# Side-chain changes in a minibinder against a DUF7793 protein

The starting design was an 81-residue minibinder that laid two helices against its target, a DUF7793 domain-containing protein from a Flavobacteriales bacterium. All structures and binding outcomes described here were computed predictions, and none came from an experiment.

Target sequence: MQATKNMNNQELFFSDVTLWEEDGVISFSFEENTIIDAELVYQLCDEFSSFEKSQTKKSVLLNLDGVTGVTLEGLCLLNQKLDGVSNRKAVLVNNENTDIIGRVFVNSIKHNQPTKVFKSALEANAWMN

Starting binder sequence: MIINVDISDIESEENRERVREFIKTFVDVIADIMKERGQPGVKAEVKFEEGGLINVILPDDDFIINLFIQLVRLFIEMVQQ

Structure prediction before any mutation:
Amino acid sequence: MQATKNMNNQELFFSDVTLWEEDGVISFSFEENTIIDAELVYQLCDEFSSFEKSQTKKSVLLNLDGVTGVTLEGLCLLNQKLDGVSNRKAVLVNNENTDIIGRVFVNSIKHNQPTKVFKSALEANAWMN
Amino acid sequence: MIINVDISDIESEENRERVREFIKTFVDVIADIMKERGQPGVKAEVKFEEGGLINVILPDDDFIINLFIQLVRLFIEMVQQ
Repeated sequence: MQATKNMNNQELFFSDVTLWEEDGVISFSFEENTIIDAELVYQLCDEFSSFEKSQTKKSVLLNLDGVTGVTLEGLCLLNQKLDGVSNRKAVLVNNENTDIIGRVFVNSIKHNQPTKVFKSALEANAWMN
Repeated sequence: MIINVDISDIESEENRERVREFIKTFVDVIADIMKERGQPGVKAEVKFEEGGLINVILPDDDFIINLFIQLVRLFIEMVQQ
């Protein structure tokens, strides 16, 4: 998968996901109608490796806006990678379906780092800092 | 909707319990959501029966039902590997 990088705002863009770091928070934003599956997570392998090399674990903001489906394999693999780079994970949800996805992720997948669902970006940011 | 899940073919009691816990957690998430939406009368329940039968009641919502079926089927496949 070819990735396009934008360095002006320390943002990295991939075909289905935008990833950036700001103030110790790694943020994820998804394209509309994205399915989180193992292939999507594999596209991010180099970036996960880069964050692991920093040896400073950070907060993660997983913004599910745009996500319309998930696979169990995708959620488990994503969580494995996020736990490797984070000290806590905030999951931001924005509608009835992302609320279900977010709560299933938080409650049905084993997390090795604190993980919470939020309906407000302000509350998520407060919790992560 | 009523969904019957049969886990009698899973040989390990530990793996059967993992499936029960996964299903219970999913159903509890849905029940909490229904309560928060002001719909506490909408049923989301699970009953664990003898012989590896699991009776699940979920709201008649295509997203919820399809997500449940996909995730449970894949979870069962995963624990049997």

On the binder's first helix, Phe22, Thr25, Phe26, Val29, Ile30 and Ile33 lined the target's helical surface from Ile100 to Ser108. Further along, binder Glu36 and Arg37 formed salt bridges with target Arg103 and Glu96, respectively. The second helix set Phe63 and Ile64 against target Ile100, and gathered Leu71, Leu74 and Phe75 around target Leu72.

Each variant was made from the best design so far, called the template, and compared with it. The starting design was the first template.

## L71Q

Binder Leu71, which rested against target Leu72 from the second helix, was changed to glutamine. Predicted binding was much weaker, and the template kept its leucine. Gln71 touched target Thr71 and Leu72 and hydrogen-bonded to the backbone of Val70 and Leu72, while binder Leu74 lost its contact with the latter. The new bonds probably did not repay the cost of taking an amide out of water and disturbing a nonpolar cluster.

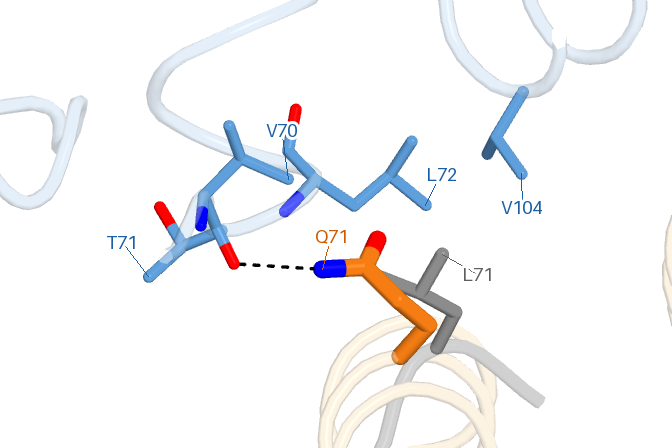
L71Q beside target Val70, Thr71, Leu72 and Val104, with the old side chain in gray, the new one in orange and target residues in blue. In every panel, a dashed line is a polar contact in that particular model; the text counts only contacts that most of the models share.

## L71Y

The same leucine next to target Leu72 became tyrosine. Predicted affinity decreased sharply, so the change was dropped. The ring reached target Val70, Thr71 and Val104 but gave up Leu72, suggesting that fit mattered more here than size.

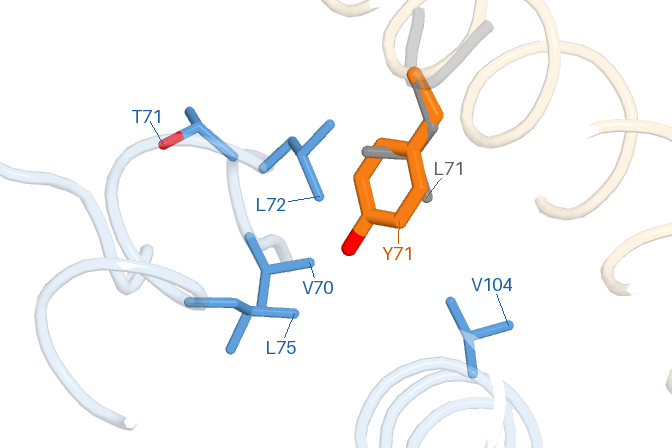
L71Y with target Val70, Thr71, Leu72, Leu75 and Val104.

## D32E

Asp32, on the binder's first helix, only grazed target Arg103 and was lengthened to glutamate. Predicted affinity was essentially unchanged, and the template stayed as it was. Glu32 did form a salt bridge with the arginine. Water competes well for surface charges, and binder Glu36 already paired with that residue, so another partner may have added little.

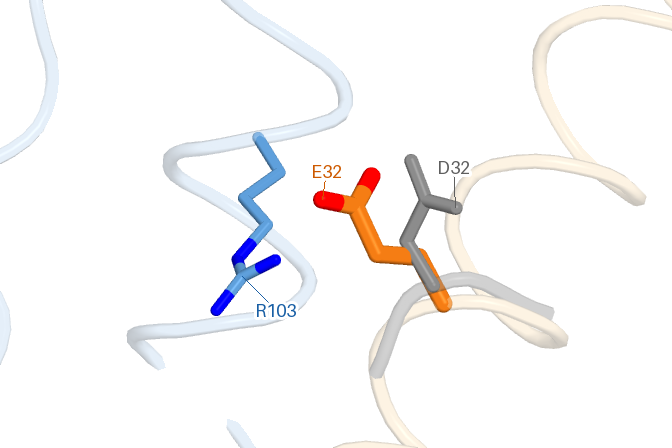
D32E and target Arg103.

## F63Q

Glutamine replaced Phe63, whose ring lay against target Asn97, Ile100 and Ile101 from the binder's second helix. This variant had far lower predicted affinity and was set aside. Gln63 merely brushed target Glu96 and Asn97, and the binder shifted. Its Phe26 moved from target Val104 to Ile100, its Phe22 left target Leu72 and Ser108, and its Asp61 approached the like charge of target Glu96. The ring had probably anchored the whole arrangement.

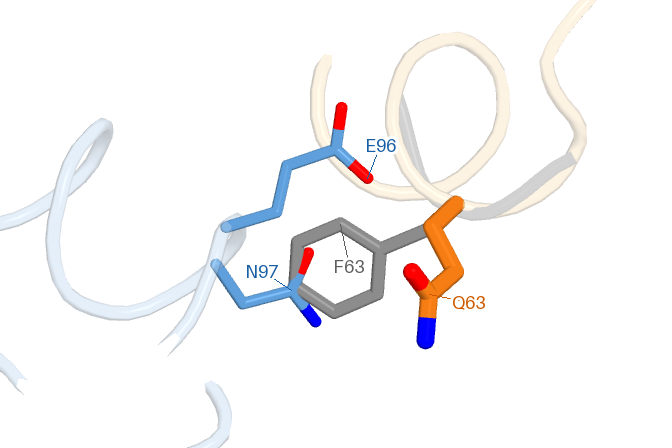
F63Q near target Glu96 and Asn97, with the old binder overlaid on the new pose.

## L71I

Binder Leu71, the neighbor of target Leu72, was exchanged for its isomer isoleucine. Predicted binding was weaker, and leucine stayed. Ile71 made only marginal contact with target Leu72 and Val104, and binder Phe22 also came away from Leu72. Remaining nonpolar seemed to limit the loss relative to glutamine, but branching closer to the backbone apparently spoiled the fit.

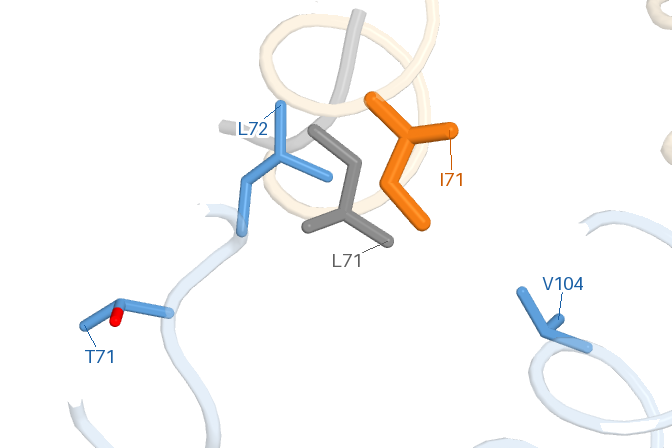
L71I among target Thr71, Leu72 and Val104.

## Q70L

Gln70, on the binder's second helix, lightly touched target Val70, Thr71 and Leu72 before it was changed to leucine. Predicted affinity fell steeply, and the change was not kept. Leu70 skimmed only target Val70, and binder Leu74 lost target Leu72. These small differences did not fully explain so large an effect, although a polar amide may have suited the nearby target backbone better.

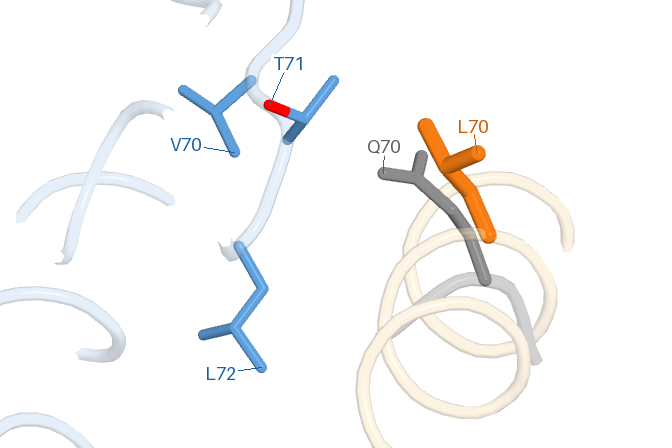
Q70L alongside target Val70, Thr71 and Leu72.

## T25D

Aspartate took the place of Thr25, which sat against target Asn107 and Ser108 from the binder's first helix. The result was lower predicted affinity, so threonine was retained. Asp25 scarcely reached either residue. It lacked threonine's methyl group and brought a charge with no evident partner, and either could have contributed.

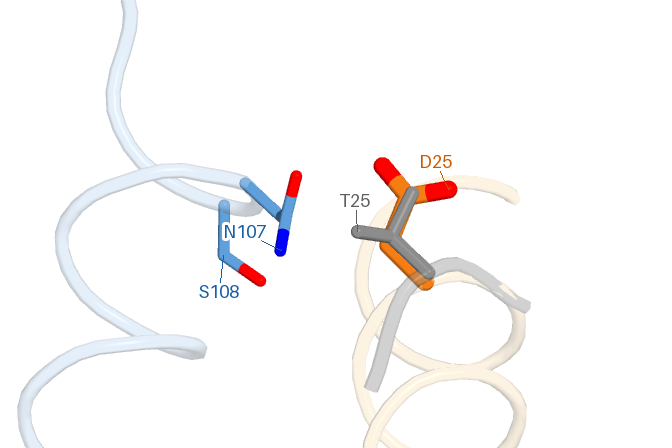
T25D with target Asn107 and Ser108.

## L71D

Binder Leu71 was changed to aspartate, putting an acid where a hydrocarbon had met target Leu72. Predicted binding weakened greatly, and the variant was discarded. Asp71 made only glancing contact with target Val70, Thr71 and Leu72, and binder Leu74 again parted from Leu72. A short, charged side chain was probably unable to fill this nonpolar site.

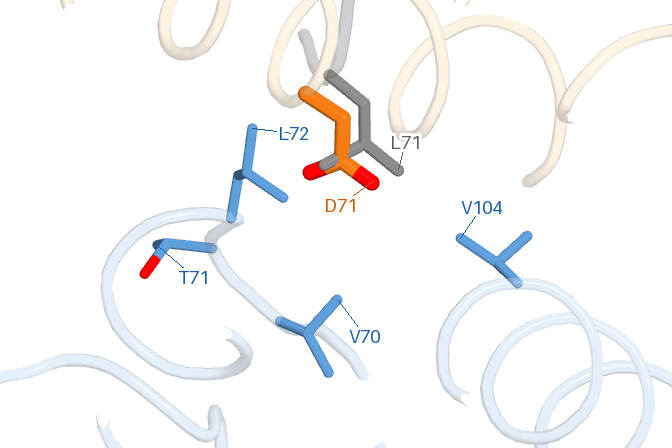
L71D near target Val70, Thr71, Leu72 and Val104.

## K43P

Lys43, in a binder loop with no consistent target contact, became proline. Predicted binding stayed about the same, and lysine remained in the template. Pro43 did not engage the target either, and the loop appeared to tolerate its more restricted backbone.

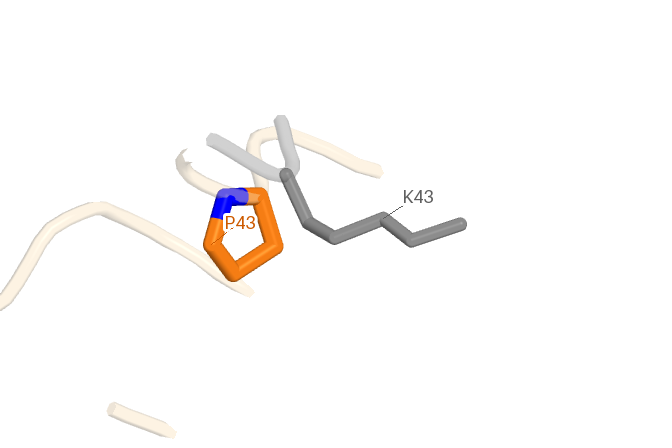
K43P, with no target residue near enough to draw.

## F22D

Phe22, on the binder's first helix, spanned target Leu72 and Ser108 and was replaced by aspartate. Predicted affinity decreased, so the ring was kept. Asp22 found no lasting partner. Binder Thr25, Ile30 and Phe75 also lost their respective contacts with target Ser108, Ile100 and Leu72, although binder Gln70 gained a hydrogen bond to the Leu72 backbone. The phenylalanine seemed to support packing well beyond its own site.

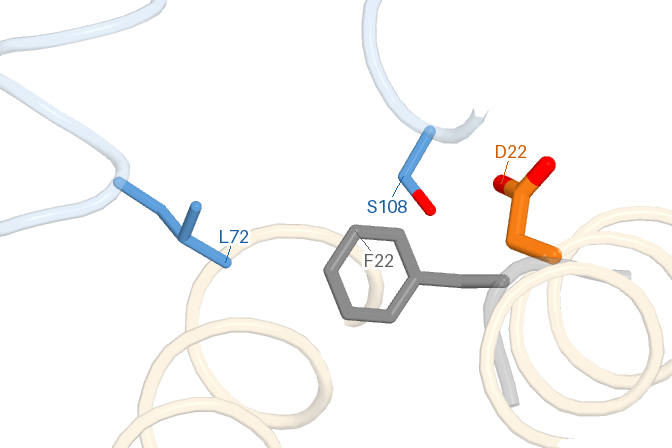
F22D with target Leu72 and Ser108.

## F63T

Binder Phe63, which covered target Asn97, Ile100 and Ile101, was shortened to threonine. Much weaker predicted binding followed, and the template was left alone. Thr63 met target Glu96 and Asn97 but neither isoleucine. The binder shifted again, separating its Phe22, Phe26 and Val29 from target Ser108, Val104 and Asn107, respectively. Since glutamine had behaved similarly, this site likely needed a large hydrophobic group.

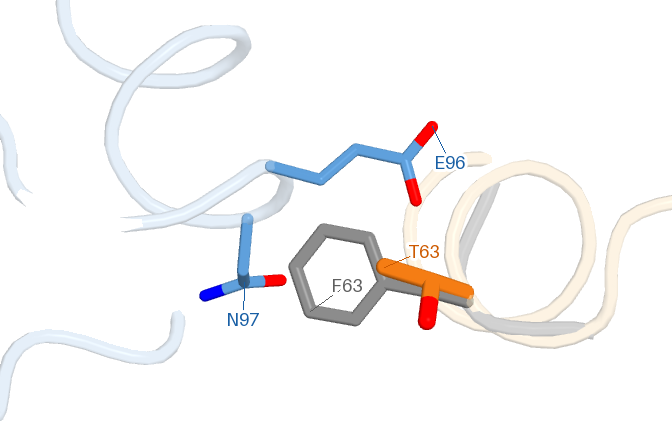
F63T beside target Glu96 and Asn97, with the old binder superimposed on the new pose.

## F75V

Valine was substituted for Phe75, which leaned on target Leu72 from the binder's second helix. Predicted affinity was far lower, and phenylalanine stayed. Val75 still touched that leucine, but binder Phe22 no longer did. Hydrophobic character alone was apparently insufficient, and the ring's bulk may have held the surrounding cluster together.

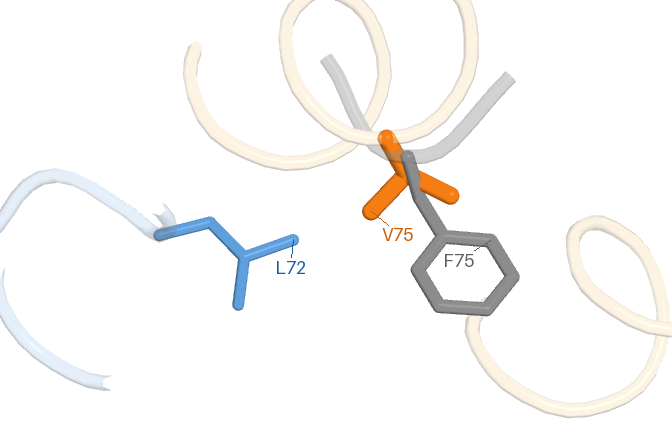
F75V and target Leu72.

## V29A

Val29, on the binder's first helix, contacted target Arg103 and Asn107 and was trimmed to alanine. The variant was predicted to bind more weakly and was not carried forward. Ala29 kept only Arg103. Binder Thr25 also lost target Asn107, while gaining a hydrogen bond to target Ser108. Valine's methyl groups had probably filled useful space between the helices.

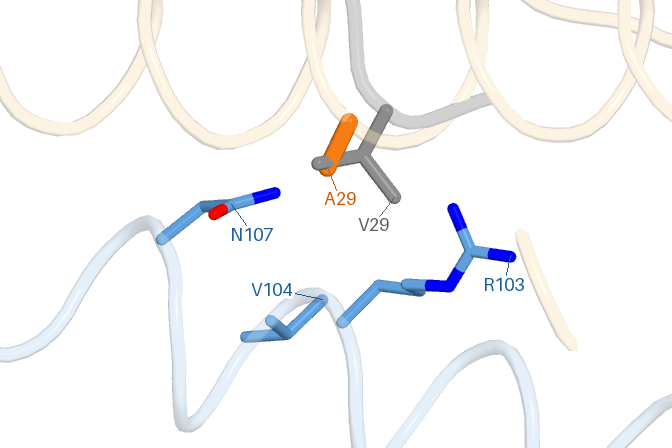
V29A facing target Arg103, Val104 and Asn107.

## R37N

Arg37, on the binder's first helix, lay against target Glu96 in a salt bridge and was changed to asparagine. Predicted affinity increased, and this variant became the template. Asn37 hardly touched Glu96. Binder Ile33 gained contact with target Asp99, while binder Val29 lost target Asn107. The contacts offered no clear explanation, but holding a long, flexible arginine in place may have cost more than the salt bridge returned.

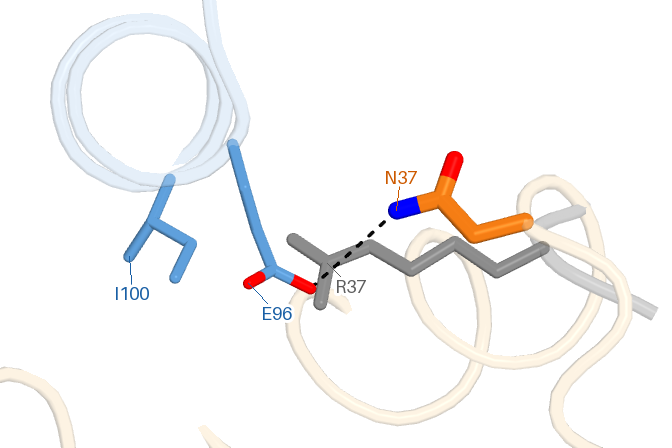
R37N with target Glu96 and Ile100.

## L74E

In the template carrying R37N, Leu74 on the second helix rested on target Leu72 and Glu73. It was replaced by glutamate. Predicted binding was stronger, and the template now carried R37N/L74E. Glu74 lay along target Thr71 and Leu72 and hydrogen-bonded to the backbone of Leu72 and Glu73. Those residues began a target helix, where backbone NH groups typically lack partners within the helix. The carboxylate probably capped that helix end, which would explain why an acid was favored beside an acidic target residue.

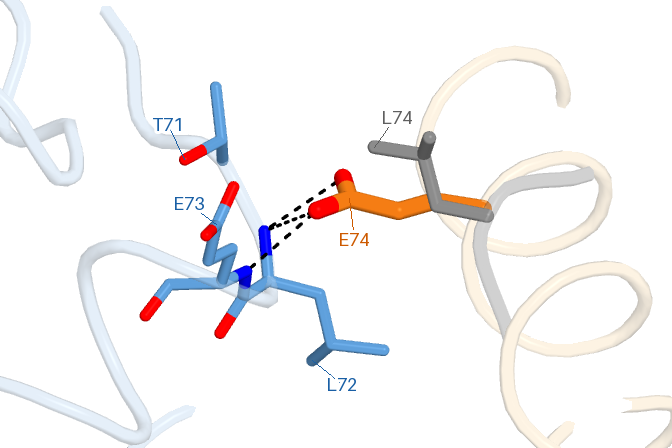
L74E beside target Thr71, Leu72 and Glu73.

## L67S

Leu67, on the binder's second helix, made faint contact with target Val70 and Ile100 and became serine. There was no appreciable difference in predicted affinity, and the change was not adopted. Ser67 had no persistent contact with the target, suggesting that the leucine had contributed little there.

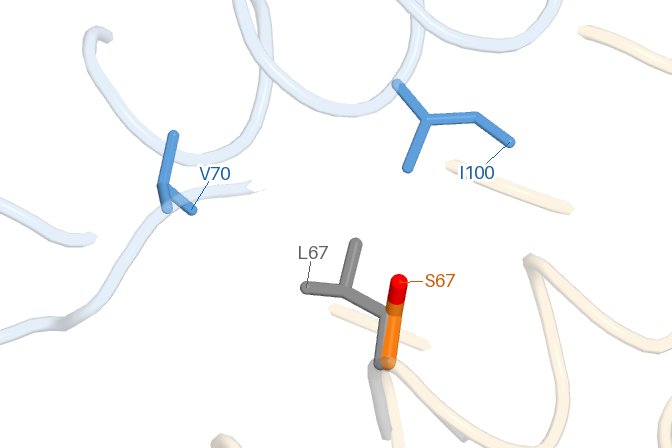
L67S with target Val70 and Ile100.

## I33V

Binder Ile33, on the first helix against target Asp99, Ile100 and Arg103, was shortened to valine. Predicted binding held roughly level, so isoleucine remained. Val33 kept the same partners, binder Val29 gained target Ile100, and binder Asp61 drew near the like-charged target Glu96. The smaller branched side chain appeared sufficient for this patch.

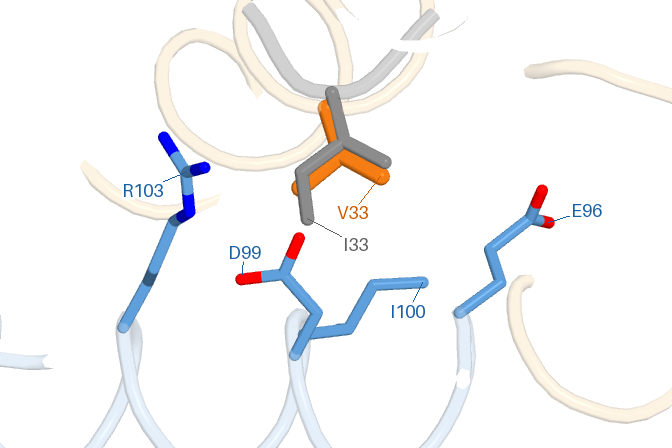
I33V among target Glu96, Asp99, Ile100 and Arg103.

## A44V

Ala44, a binder loop residue without regular target contact, was enlarged to valine. Predicted affinity was much as before, and the template kept alanine. Val44 also stayed clear of the target, which probably explained the indifference. Binder Asp61 again came close to target Glu96, with no evident net cost.

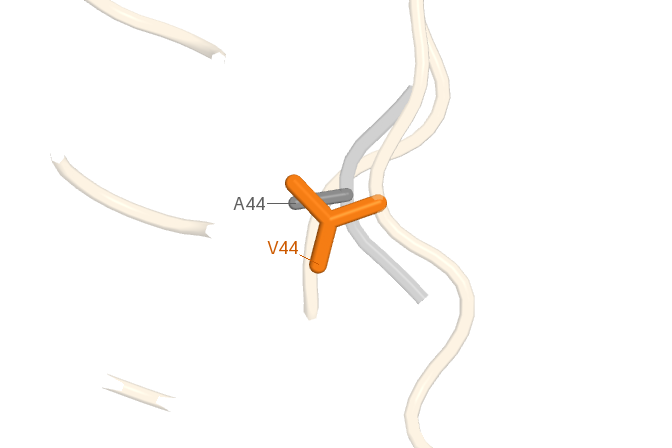
A44V, with no target residue within drawing range.

## E21Q

Glu21, on the binder's first helix, had no stable partner on the target and was changed to glutamine. This left predicted binding about the same, and glutamate was retained. Gln21 likewise made no sustained contact, so the charge here seemed unimportant to the interface.

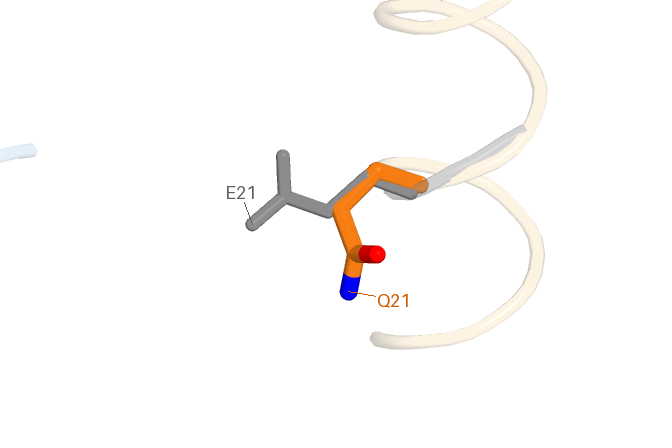
E21Q, with no target residue close enough to show.

## The final design: R37N/L74E

The best design overall carried R37N/L74E. Its predicted binding was much stronger than that of the starting design, and its interface was modelled with confidence.

Final binder sequence: MIINVDISDIESEENRERVREFIKTFVDVIADIMKENGQPGVKAEVKFEEGGLINVILPDDDFIINLFIQLVREFIEMVQQ

Most of the original hydrophobic contacts survived. Besides the backbone bonds made by binder Glu74, the final model showed binder Gln70 hydrogen-bonded to the backbone of target Val70 and binder Met78 against target Leu72. Binder Glu36 paired with both Arg103 and Lys119 of the target, though it remained near the like charge of target Asp99.

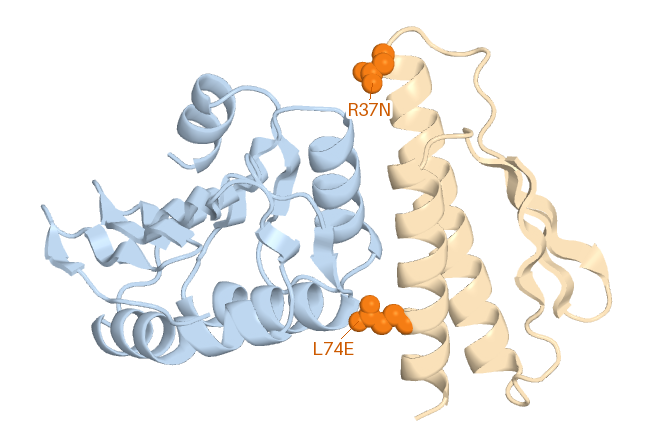
The final complex, with the target in pale blue, the binder in pale orange and the R37N/L74E side chains as orange spheres.

## What this target wanted from a binder

The predictions favored close hydrophobic coverage of two target patches. At target Ile100 and Ile101, binder Phe63 appeared to be the anchor, since smaller polar replacements shifted the whole binder. Around target Leu72, the preferred binder residues were phenylalanine at positions 22 and 75 and leucine at 71, where even isoleucine lowered predicted affinity. Along the binder's first helix, Thr25 and Val29 were preferred to aspartate and alanine, respectively, while position 33 accepted isoleucine or valine. Binder Phe26, Ile30 and Ile64 also lined the interface but were never varied.

At the edges, the predictions favored well-placed polar groups on the binder: glutamate at 74 to meet the backbone at the start of a target helix, glutamine over leucine at 70, and asparagine over arginine at 37. Salt bridges were a poor guide, since adding one at binder position 32 made little difference and the preferred residue at 37 gave one up. Changes at binder positions 21, 43, 44 and 67, which had little or no target contact, were about neutral. On these predictions, the changes to avoid were those that shrank the aromatic anchors, reshaped binder Leu71, or traded snug nonpolar contact for a polar or charged group.